An asparagine at the end of a helix, close to the C-terminus, stands out in this site on the target, glutaredoxin from Campanilevirus. The starting antibody Fv surrounds it with heavy-chain hydrogen bonds, while the light chain lies across the neighboring helical surface.

Target: MITIMSKEGCPYCERAIKISEIRGVNHLVLKLGSDFSREEMIAKAPKGHETFPLILDHKDQPIGGFKEYSEWLVNGGK

Starting design: VH: EVQLQQSGPELVKPGASVKMSCKASGYSLTNSHIHWVKQKPGQGLEWIGYIYPGNGNTKYNEKFKGKATLTSDKSSSTAYMELSSLTSEDSAVYYCARFKKPDYWGQGTLVTVSA VL: DIVMTQSPATLSVTPGDRVSLSCRASQSIVKQVHWYRQKSHESPRLLIKYASFLESGIPSRFSGSGSGSDFTLSINSVEPEDVGVYYCQNVLLFPLTFGSGTKLEIK

Co-folded model of the target and the binder:
């Protein structure tokens, strides 16, 4: 199960969730504030990644942001 | 400099098989999926499938199962595609490509099936 | 399989024209479409990722838009070097199908 670390008003977060639904990728959506702090997201992110979304794989390792997630899906990620 | 270098053109008879190569060279290319794409003369592009050279994992377009076989040699960073039981419908240019930042396409391998 | 339908099949233009090329997916792929240009006797070249991200090294006269199932590639001032066939590609659902192409010609 992959994890989408999201925030309110985030178009790329909404897109990541939607492509996960259509592709059938089992996913958990976490919300900034209620589920984690910005500092916690940055601590899990690749160096220099401070934007939303942050997507984590089934081992809680960073896939990256929206572009990296899209690339992961193209290369058979599930 | 990053490159996907494909093997040269093939002229083959119906019923035969052909195996072509796609060698990755340059900085940091050894652990990327290699996708294969068919283009018949004067026609569009058709996705065949991919292979991950690191472990040999493959995915095929159902249309090409039984026709195309994707393999790799991890130590040489080379992917291979074999086409079996060739017919005139297999005459095409075959590209290997890397769909990763940045994207790279090989120069193509022309296969001509002729009696 | 996702069918990618491109129109028009051929577009003849004068240098400097603004053009738009259409690509329609048979079901929603959100924004997960790539655009390529293929010049005669060359490999396809990626122009735009995920509907709207211009690939590094591609001139700013190229842009992409659309969402759901309807996508557009635009060239705001066509140059002679833009002659070729333009393909869209579904990059969400396997198989990663391409459209049939739009041939861009200079009058």
């Amino acid at each position: 199960m992959i994890t989408i670390m999201s925030k309110e008003g985030c178009p790329y977060c909404e897109r990541a969730i939607k492509i996960s639904e259509i592709r059938g990728v089992n996913h958990l959506v976490l919300k900034l504030g209620s589920d984690f702090s910005r500092e916690e997201m940055i601590a899990k992110a690749p160096k220099g990644h401070e934007t939303f979304p942050l997507i984590l794989d089934h081992k809680d390792q960073p896939i990256g942001g929206f572009k990296e997630y899209s690339e992961w899906l193209v290369n058979g990620g599930k | 400099e990053v490159q996907l270098q494909q093997s040269g053109p093939e002229l083959v008879k119906p019923g035969a098989s052909v195996k072509m190569s796609c060698k990755a060279s340059g900085y940091s290319l050894t652990n990327s999926h290699i996708h294969w794409v068919k283009q018949k003369p004067g026609q569009g592009l058709e996705w065949i499938g991919y292979i991950y050279p690191g472990n040999g994992n493959t995915k095929y377009n159902e249309k090409f199962k039984g026709k195309a076989t994707l393999t790799s040699d991890k130590s040489s960073s080379t992917a291979y595609m074999e086409l079996s039981s060739l017919t005139s419908e297999d005459s095409a240019v075959y590209y290997c490509a890397r769909f990763k930042k940045p994207d790279y396409w090989g120069q193509g391998t022309l296969v001509t099936v002729s009696a | 399989d996702i069918v990618m339908t491109q129109s028009p099949a051929t577009l003849s233009v004068t240098p400097g024209d603004r053009v738009s090329l259409s690509c329609r997916a048979s079901q929603s792929i959100v924004k997960q479409v790539h655009w390529y240009r293929q010049k005669s006797h060359e490999s396809p070249r990626l122009l735009i990722k995920y509907a709207s991200f211009l690939e590094s090294g591609i001139p700013s006269r190229f842009s992409g838009s659309g969402s759901g199932s309807d996508f557009t590639l635009s060239i705001n001032s066509v140059e002679p070097e833009d002659v070729g066939v333009y393909y869209c590609q579904n990059v969400l659902l396997f198989p990663l199908t391409f459209g049939s192409g739009t041939k861009l010609e200079i009058k």

All complexes here are modeled, and the binding outcomes are predictions drawn from them, not measurements. H: and L: mark the antibody's heavy and light chains, each numbered sequentially, and target residues have no prefix. Each design is built on and compared with the best so far, called the reference.

## Design 1

L:L93, in CDR-L3, rests against I22 and R23. What does L:L93->G do?

Prediction: The design ranks far worse, and no reliable complex emerges. Glycine probably gives up useful hydrophobic contact and may loosen the loop.

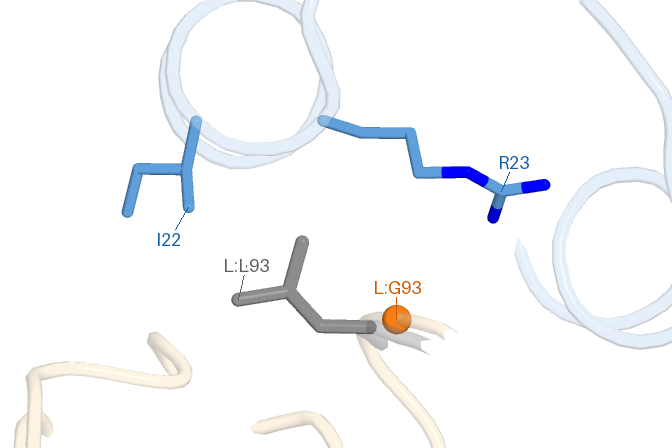
L:L93->G overlaid on the reference pose near I22 and R23, with the old side chain gray, the new residue orange and target residues blue. Throughout, dashed lines are the polar contacts of just the one model drawn; the text goes by what most predictions agree on, which may be fewer bonds.

## Design 2

H:Y50 lies against N75 and G76, L:K31 meets the similarly charged R15, and L:L96 grazes V74. How does H:Y50->N / L:K31->N / L:L96->I fare?

Prediction: It is a large predicted loss. The binder's placement becomes uncertain, and this design alone cannot show which swap is responsible.

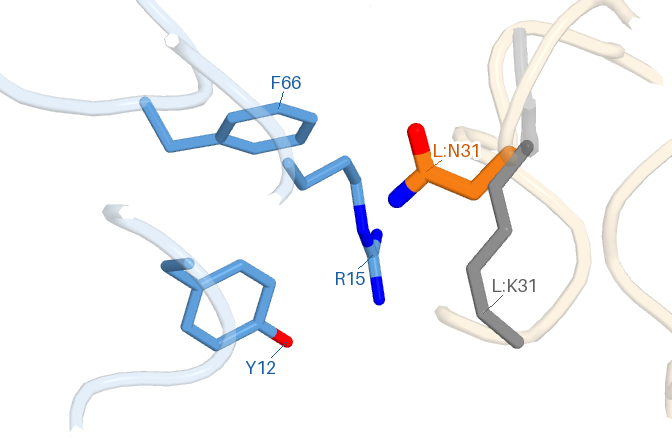
L:K31->N overlaid on the reference pose, with Y12, R15 and F66.

## Design 3

The backbone of H:K101 hydrogen-bonds to E71. L:Q32 touches I19 and bonds to S70, while L:Y50 touches S70 and bonds to the E71 backbone. What follows from H:K101->H / L:Q32->L / L:Y50->I?

Prediction: This is expected to be a much weaker binder, with no dependable pose. Neither new light-chain side chain can form hydrogen bonds, which may contribute.

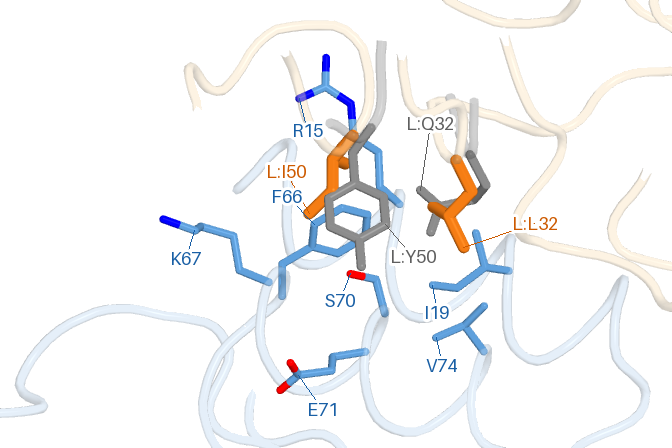
L:Y50->I / L:Q32->L among target residues including I19, S70 and E71.

## Design 4

L:L96, in CDR-L3, only brushes V74. What is the effect of L:L96->Y?

Prediction: It ranks worse. The tyrosine contacts V74 and hydrogen-bonds to R23, but H:Y50 leaves N75 and G76, and H:F99 leaves V74. The larger ring seems to make its contacts at the heavy chain's expense.

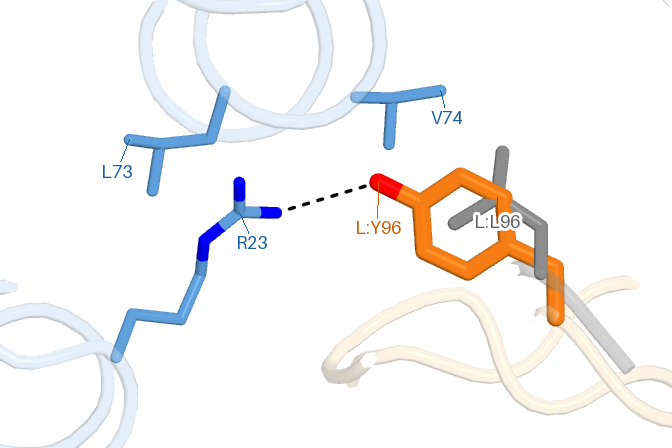
L:L96->Y beside R23, L73 and V74.

## Design 5

L:K31, in CDR-L1, lies against R15, placing positive charges close together. How does L:K31->Q compare?

Prediction: A large predicted gain makes this the new reference. The glutamine hydrogen-bonds to R15 and touches F66. Elsewhere, L:Y50 reaches K67, and L:L96 settles against V74 as H:F99 loses that contact. Relief of charge repulsion is the likely reason for the gain.

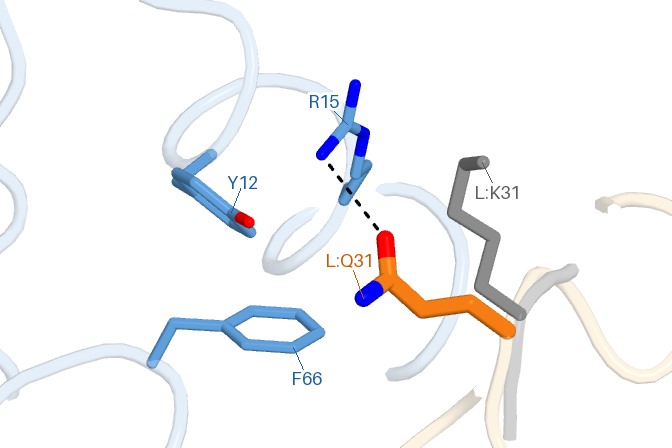
L:K31->Q with Y12, R15 and F66.

## Design 6

L:V30 contacts R15, K18 and I19, L:L93 contacts I22 and R23, and L:F94 covers R23 and G76. What comes of L:V30->L / L:L93->V / L:F94->V?

Prediction: The design ranks far worse and cannot be placed with confidence. All three side chains remain hydrophobic, so size and shape probably matter somewhere among them.

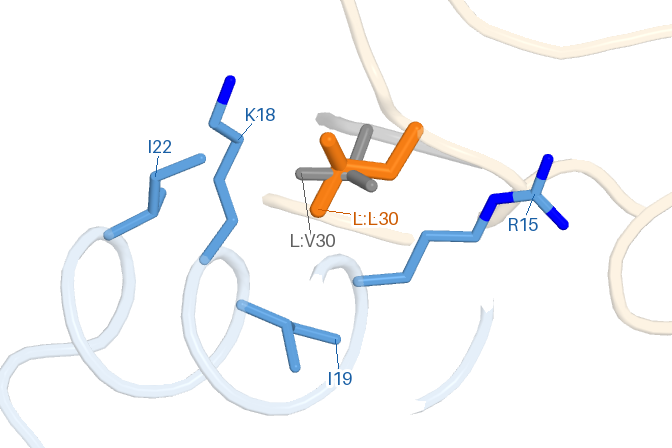
L:V30->L next to R15, K18, I19 and I22.

## Design 7

The ring of H:Y50, in CDR-H2, lies over N75 and G76. What does H:Y50->N do by itself?

Prediction: A much weaker binder is expected. The short, polar asparagine only skims V74 and N75, apparently unable to replace the ring's broad surface. This swap may also be enough to explain Design 2.

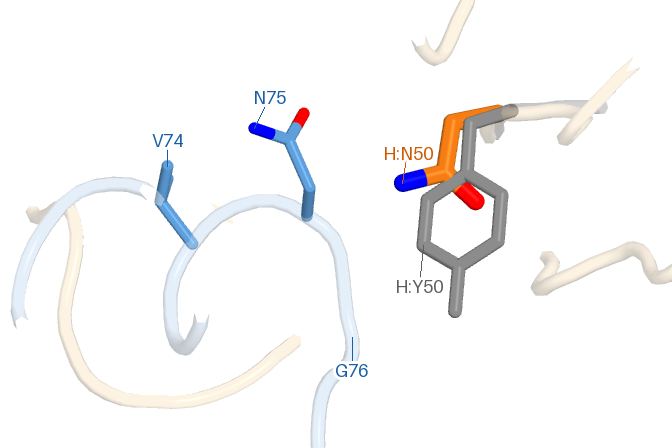
H:Y50->N near V74, N75 and G76.

## Design 8

H:F99 bonds to N75 through its backbone, L:S28 grazes I22, and L:L96 rests on V74. Where does H:F99->L / L:S28->N / L:L96->G rank?

Prediction: It ranks far worse. Neither H:L99 nor L:G96 holds a lasting contact, and L:N28 merely brushes K18 and I22. Although L:K49 gains a salt bridge to E71, H:H35 and H:Y50 both let go of N75. The smaller side chains may undermine the pocket around that residue.

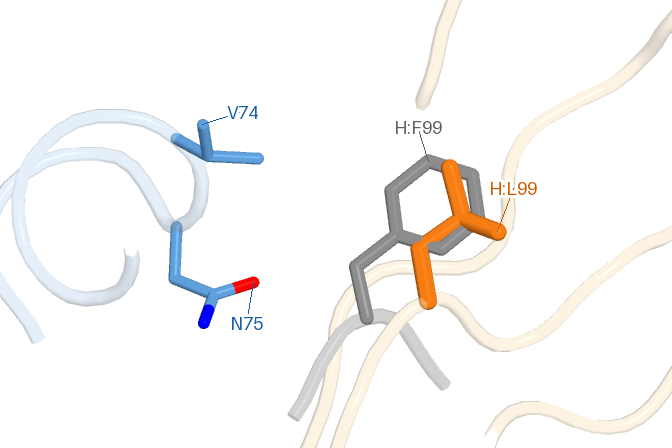
H:F99->L with V74 and N75.

## Design 9

H:F99 and L:L92 make backbone hydrogen bonds to N75 and R23, respectively, and L:L92 also touches I19 and I22. L:Y50 contacts K67 and S70 and bonds to the E71 backbone. What about H:F99->G / L:Y50->L / L:L92->I?

Prediction: The predicted loss is large. H:G99 keeps its bond and the new light-chain residues still pack, but their bonds to E71 and R23 vanish, as does the one from H:K101 to E71. The thinner polar network is a plausible cause, though no swap is isolated.

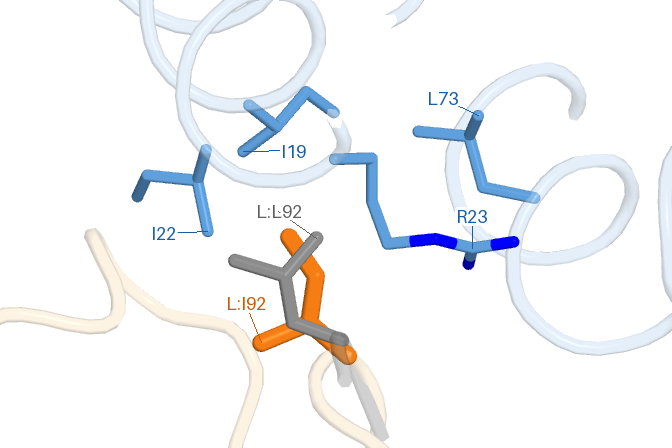
L:L92->I amid I19, I22, R23 and L73.

## Design 10

L:Q31 hydrogen-bonds to R15 and touches F66. What happens with L:Q31->F?

Prediction: It ranks about the same, and the reference keeps glutamine. Phenylalanine lies against R15 without a hydrogen bond, suggesting that Design 5 owes more to removing the positive charge than to adding that bond.

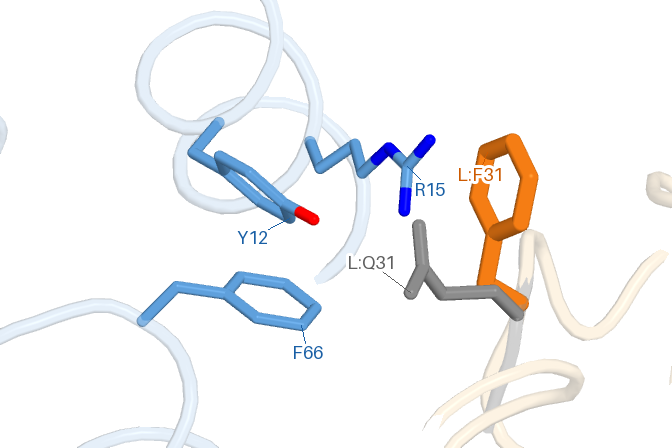
L:Q31->F beside Y12, R15 and F66.

## Design 11

L:Y50 engages K67, S70 and the E71 backbone, L:V91 touches V74, and L:L92 meets I19, I22 and R23. How does L:Y50->F / L:V91->F / L:L92->Y turn out?

Prediction: It is expected to be a far weaker binder, and no convincing pose is found. Adjacent new rings may crowd CDR-L3 against the helices, and the missing L:Y50 hydroxyl could add to the cost.

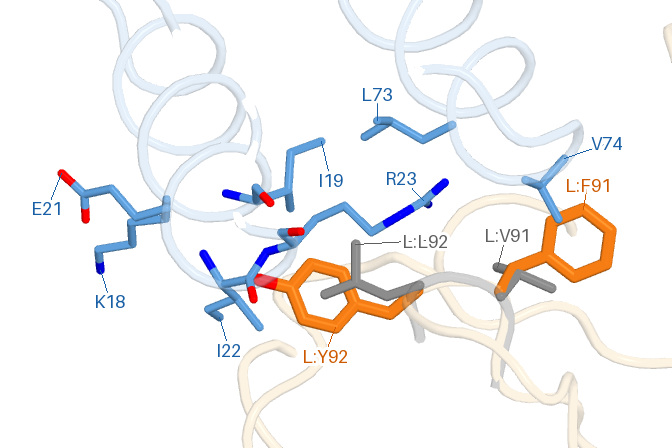
L:L92->Y / L:V91->F overlaid on the reference pose, near I19, I22, R23 and V74.

## Design 12

H:H33 touches N75 and bonds to its backbone. H:K101 sits near the like-charged K67 and bonds to E71 through its own backbone, while L:L93 contacts I22 and R23. What does H:H33->Y / H:K101->Y / L:L93->D bring?

Prediction: It brings a large predicted loss. H:Y33 keeps the N75 bond and L:D93 forms a salt bridge with R23, but the aspartate abandons I22, H:Y101 scarcely reaches E71, and H:Y50 leaves N75 and G76. The new charge pair apparently cannot offset these changes.

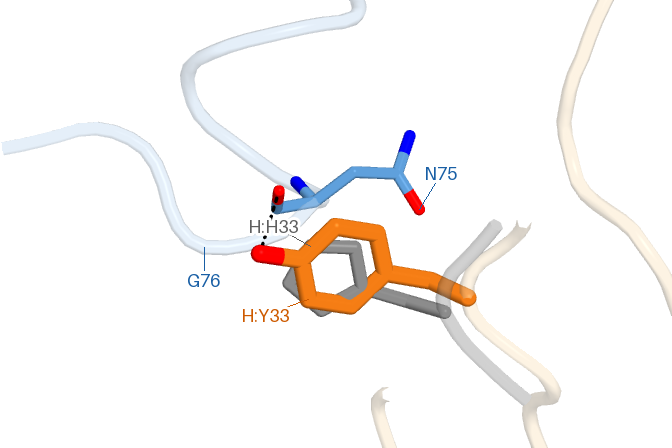
H:H33->Y next to N75 and G76.

## Design 13

H:Y50 covers N75 and G76, L:S28 grazes I22, and L:Y50 touches K67 and S70 while bonding to the E71 backbone. How does H:Y50->F / L:S28->G / L:Y50->W fare?

Prediction: It ranks better and becomes the reference, carrying all three swaps forward. H:F50 preserves the ring's contacts, and L:G28 still just brushes I22. L:W50 gives up the hydrogen bond but spans K67, S70, E71 and V74. H:F99 regains V74, although H:D103 now lies near the like-charged E71. The broader tryptophan surface may help, but its share cannot be separated from the others.

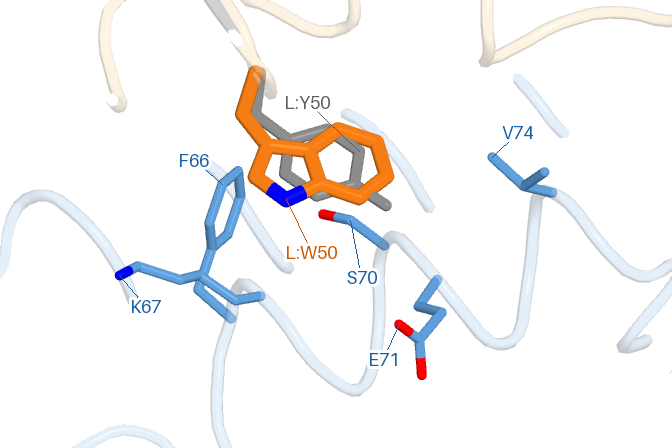
L:Y50->W with F66, K67, S70, E71 and V74.

## Design 14

L:L93 still leans on I22 and R23. What is the effect of L:L93->Q?

Prediction: This is expected to be a weaker binder. Glutamine retains I22 but loses R23. Together with the glycine result, this suggests that leucine's nonpolar bulk suits I22 and the hydrocarbon stem of R23.

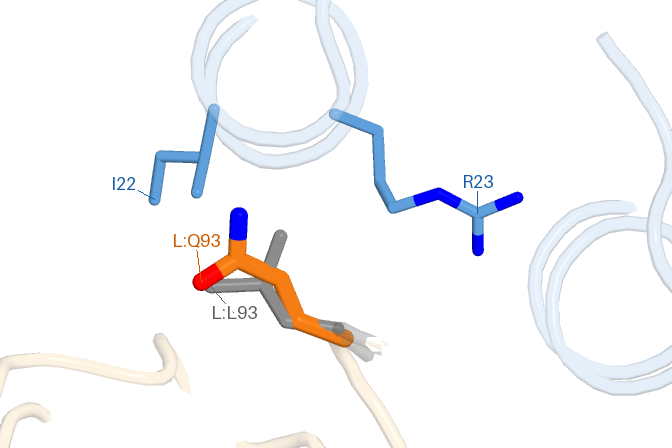
L:L93->Q beside I22 and R23.

## Design 15

In the current reference, L:L96 makes only glancing contact with V74. How does L:L96->I compare?

Prediction: The ranking is essentially unchanged, so leucine stays. Isoleucine packs against V74 while H:F99 and L:W50 lose touch with it, which looks like an even trade.

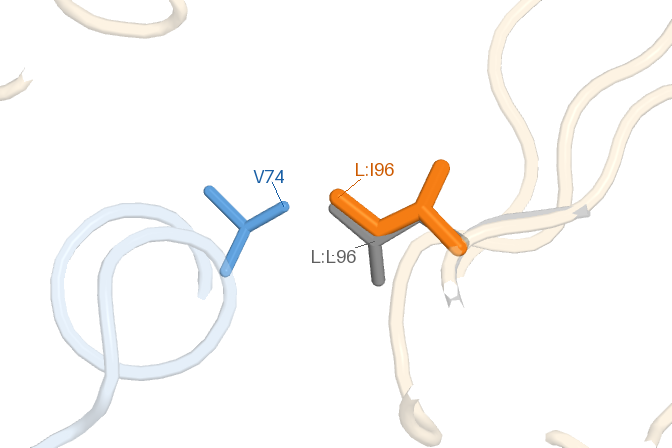
L:L96->I near V74.

## What the target wants

The best overall is Design 13, which carries H:Y50->F / L:S28->G / L:K31->Q / L:Y50->W. It ranks far better than the start and has a confidently modeled interface.

Final design: VH: EVQLQQSGPELVKPGASVKMSCKASGYSLTNSHIHWVKQKPGQGLEWIGFIYPGNGNTKYNEKFKGKATLTSDKSSSTAYMELSSLTSEDSAVYYCARFKKPDYWGQGTLVTVSA VL: DIVMTQSPATLSVTPGDRVSLSCRASQGIVQQVHWYRQKSHESPRLLIKWASFLESGIPSRFSGSGSGSDFTLSINSVEPEDVGVYYCQNVLLFPLTFGSGTKLEIK

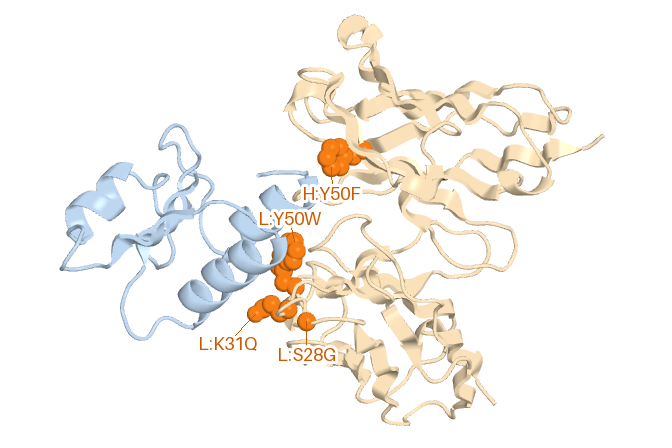
The final complex, with the target pale blue, the binder pale orange and side chains that differ from the start as orange spheres.

Around N75, the predictions favor hydrogen bonds from H:H33, H:H35 and the H:F99 backbone, with an aromatic ring at H:50 covering N75 and G76. Beside R15, they favor an uncharged residue at L:31, where glutamine and phenylalanine serve about equally.

Along the helix from K67 to V74, the best-ranked design has a broad aromatic at L:50, supported by hydrogen bonds from L:Q32 to S70 and from the H:K101 backbone to E71, plus a salt bridge from L:K49 to E71. Across I19, I22 and R23, it keeps the hydrophobic L:V30, L:L92, L:L93 and L:F94, with the most direct evidence for leucine at L:93. Either leucine or isoleucine suits L:96.

The predictions disfavor lysine at L:31, asparagine at H:50, glycine or glutamine at L:93, and tyrosine at L:96. They also argue against gaining a hydrogen bond or salt bridge at the cost of the heavy chain's packing around N75.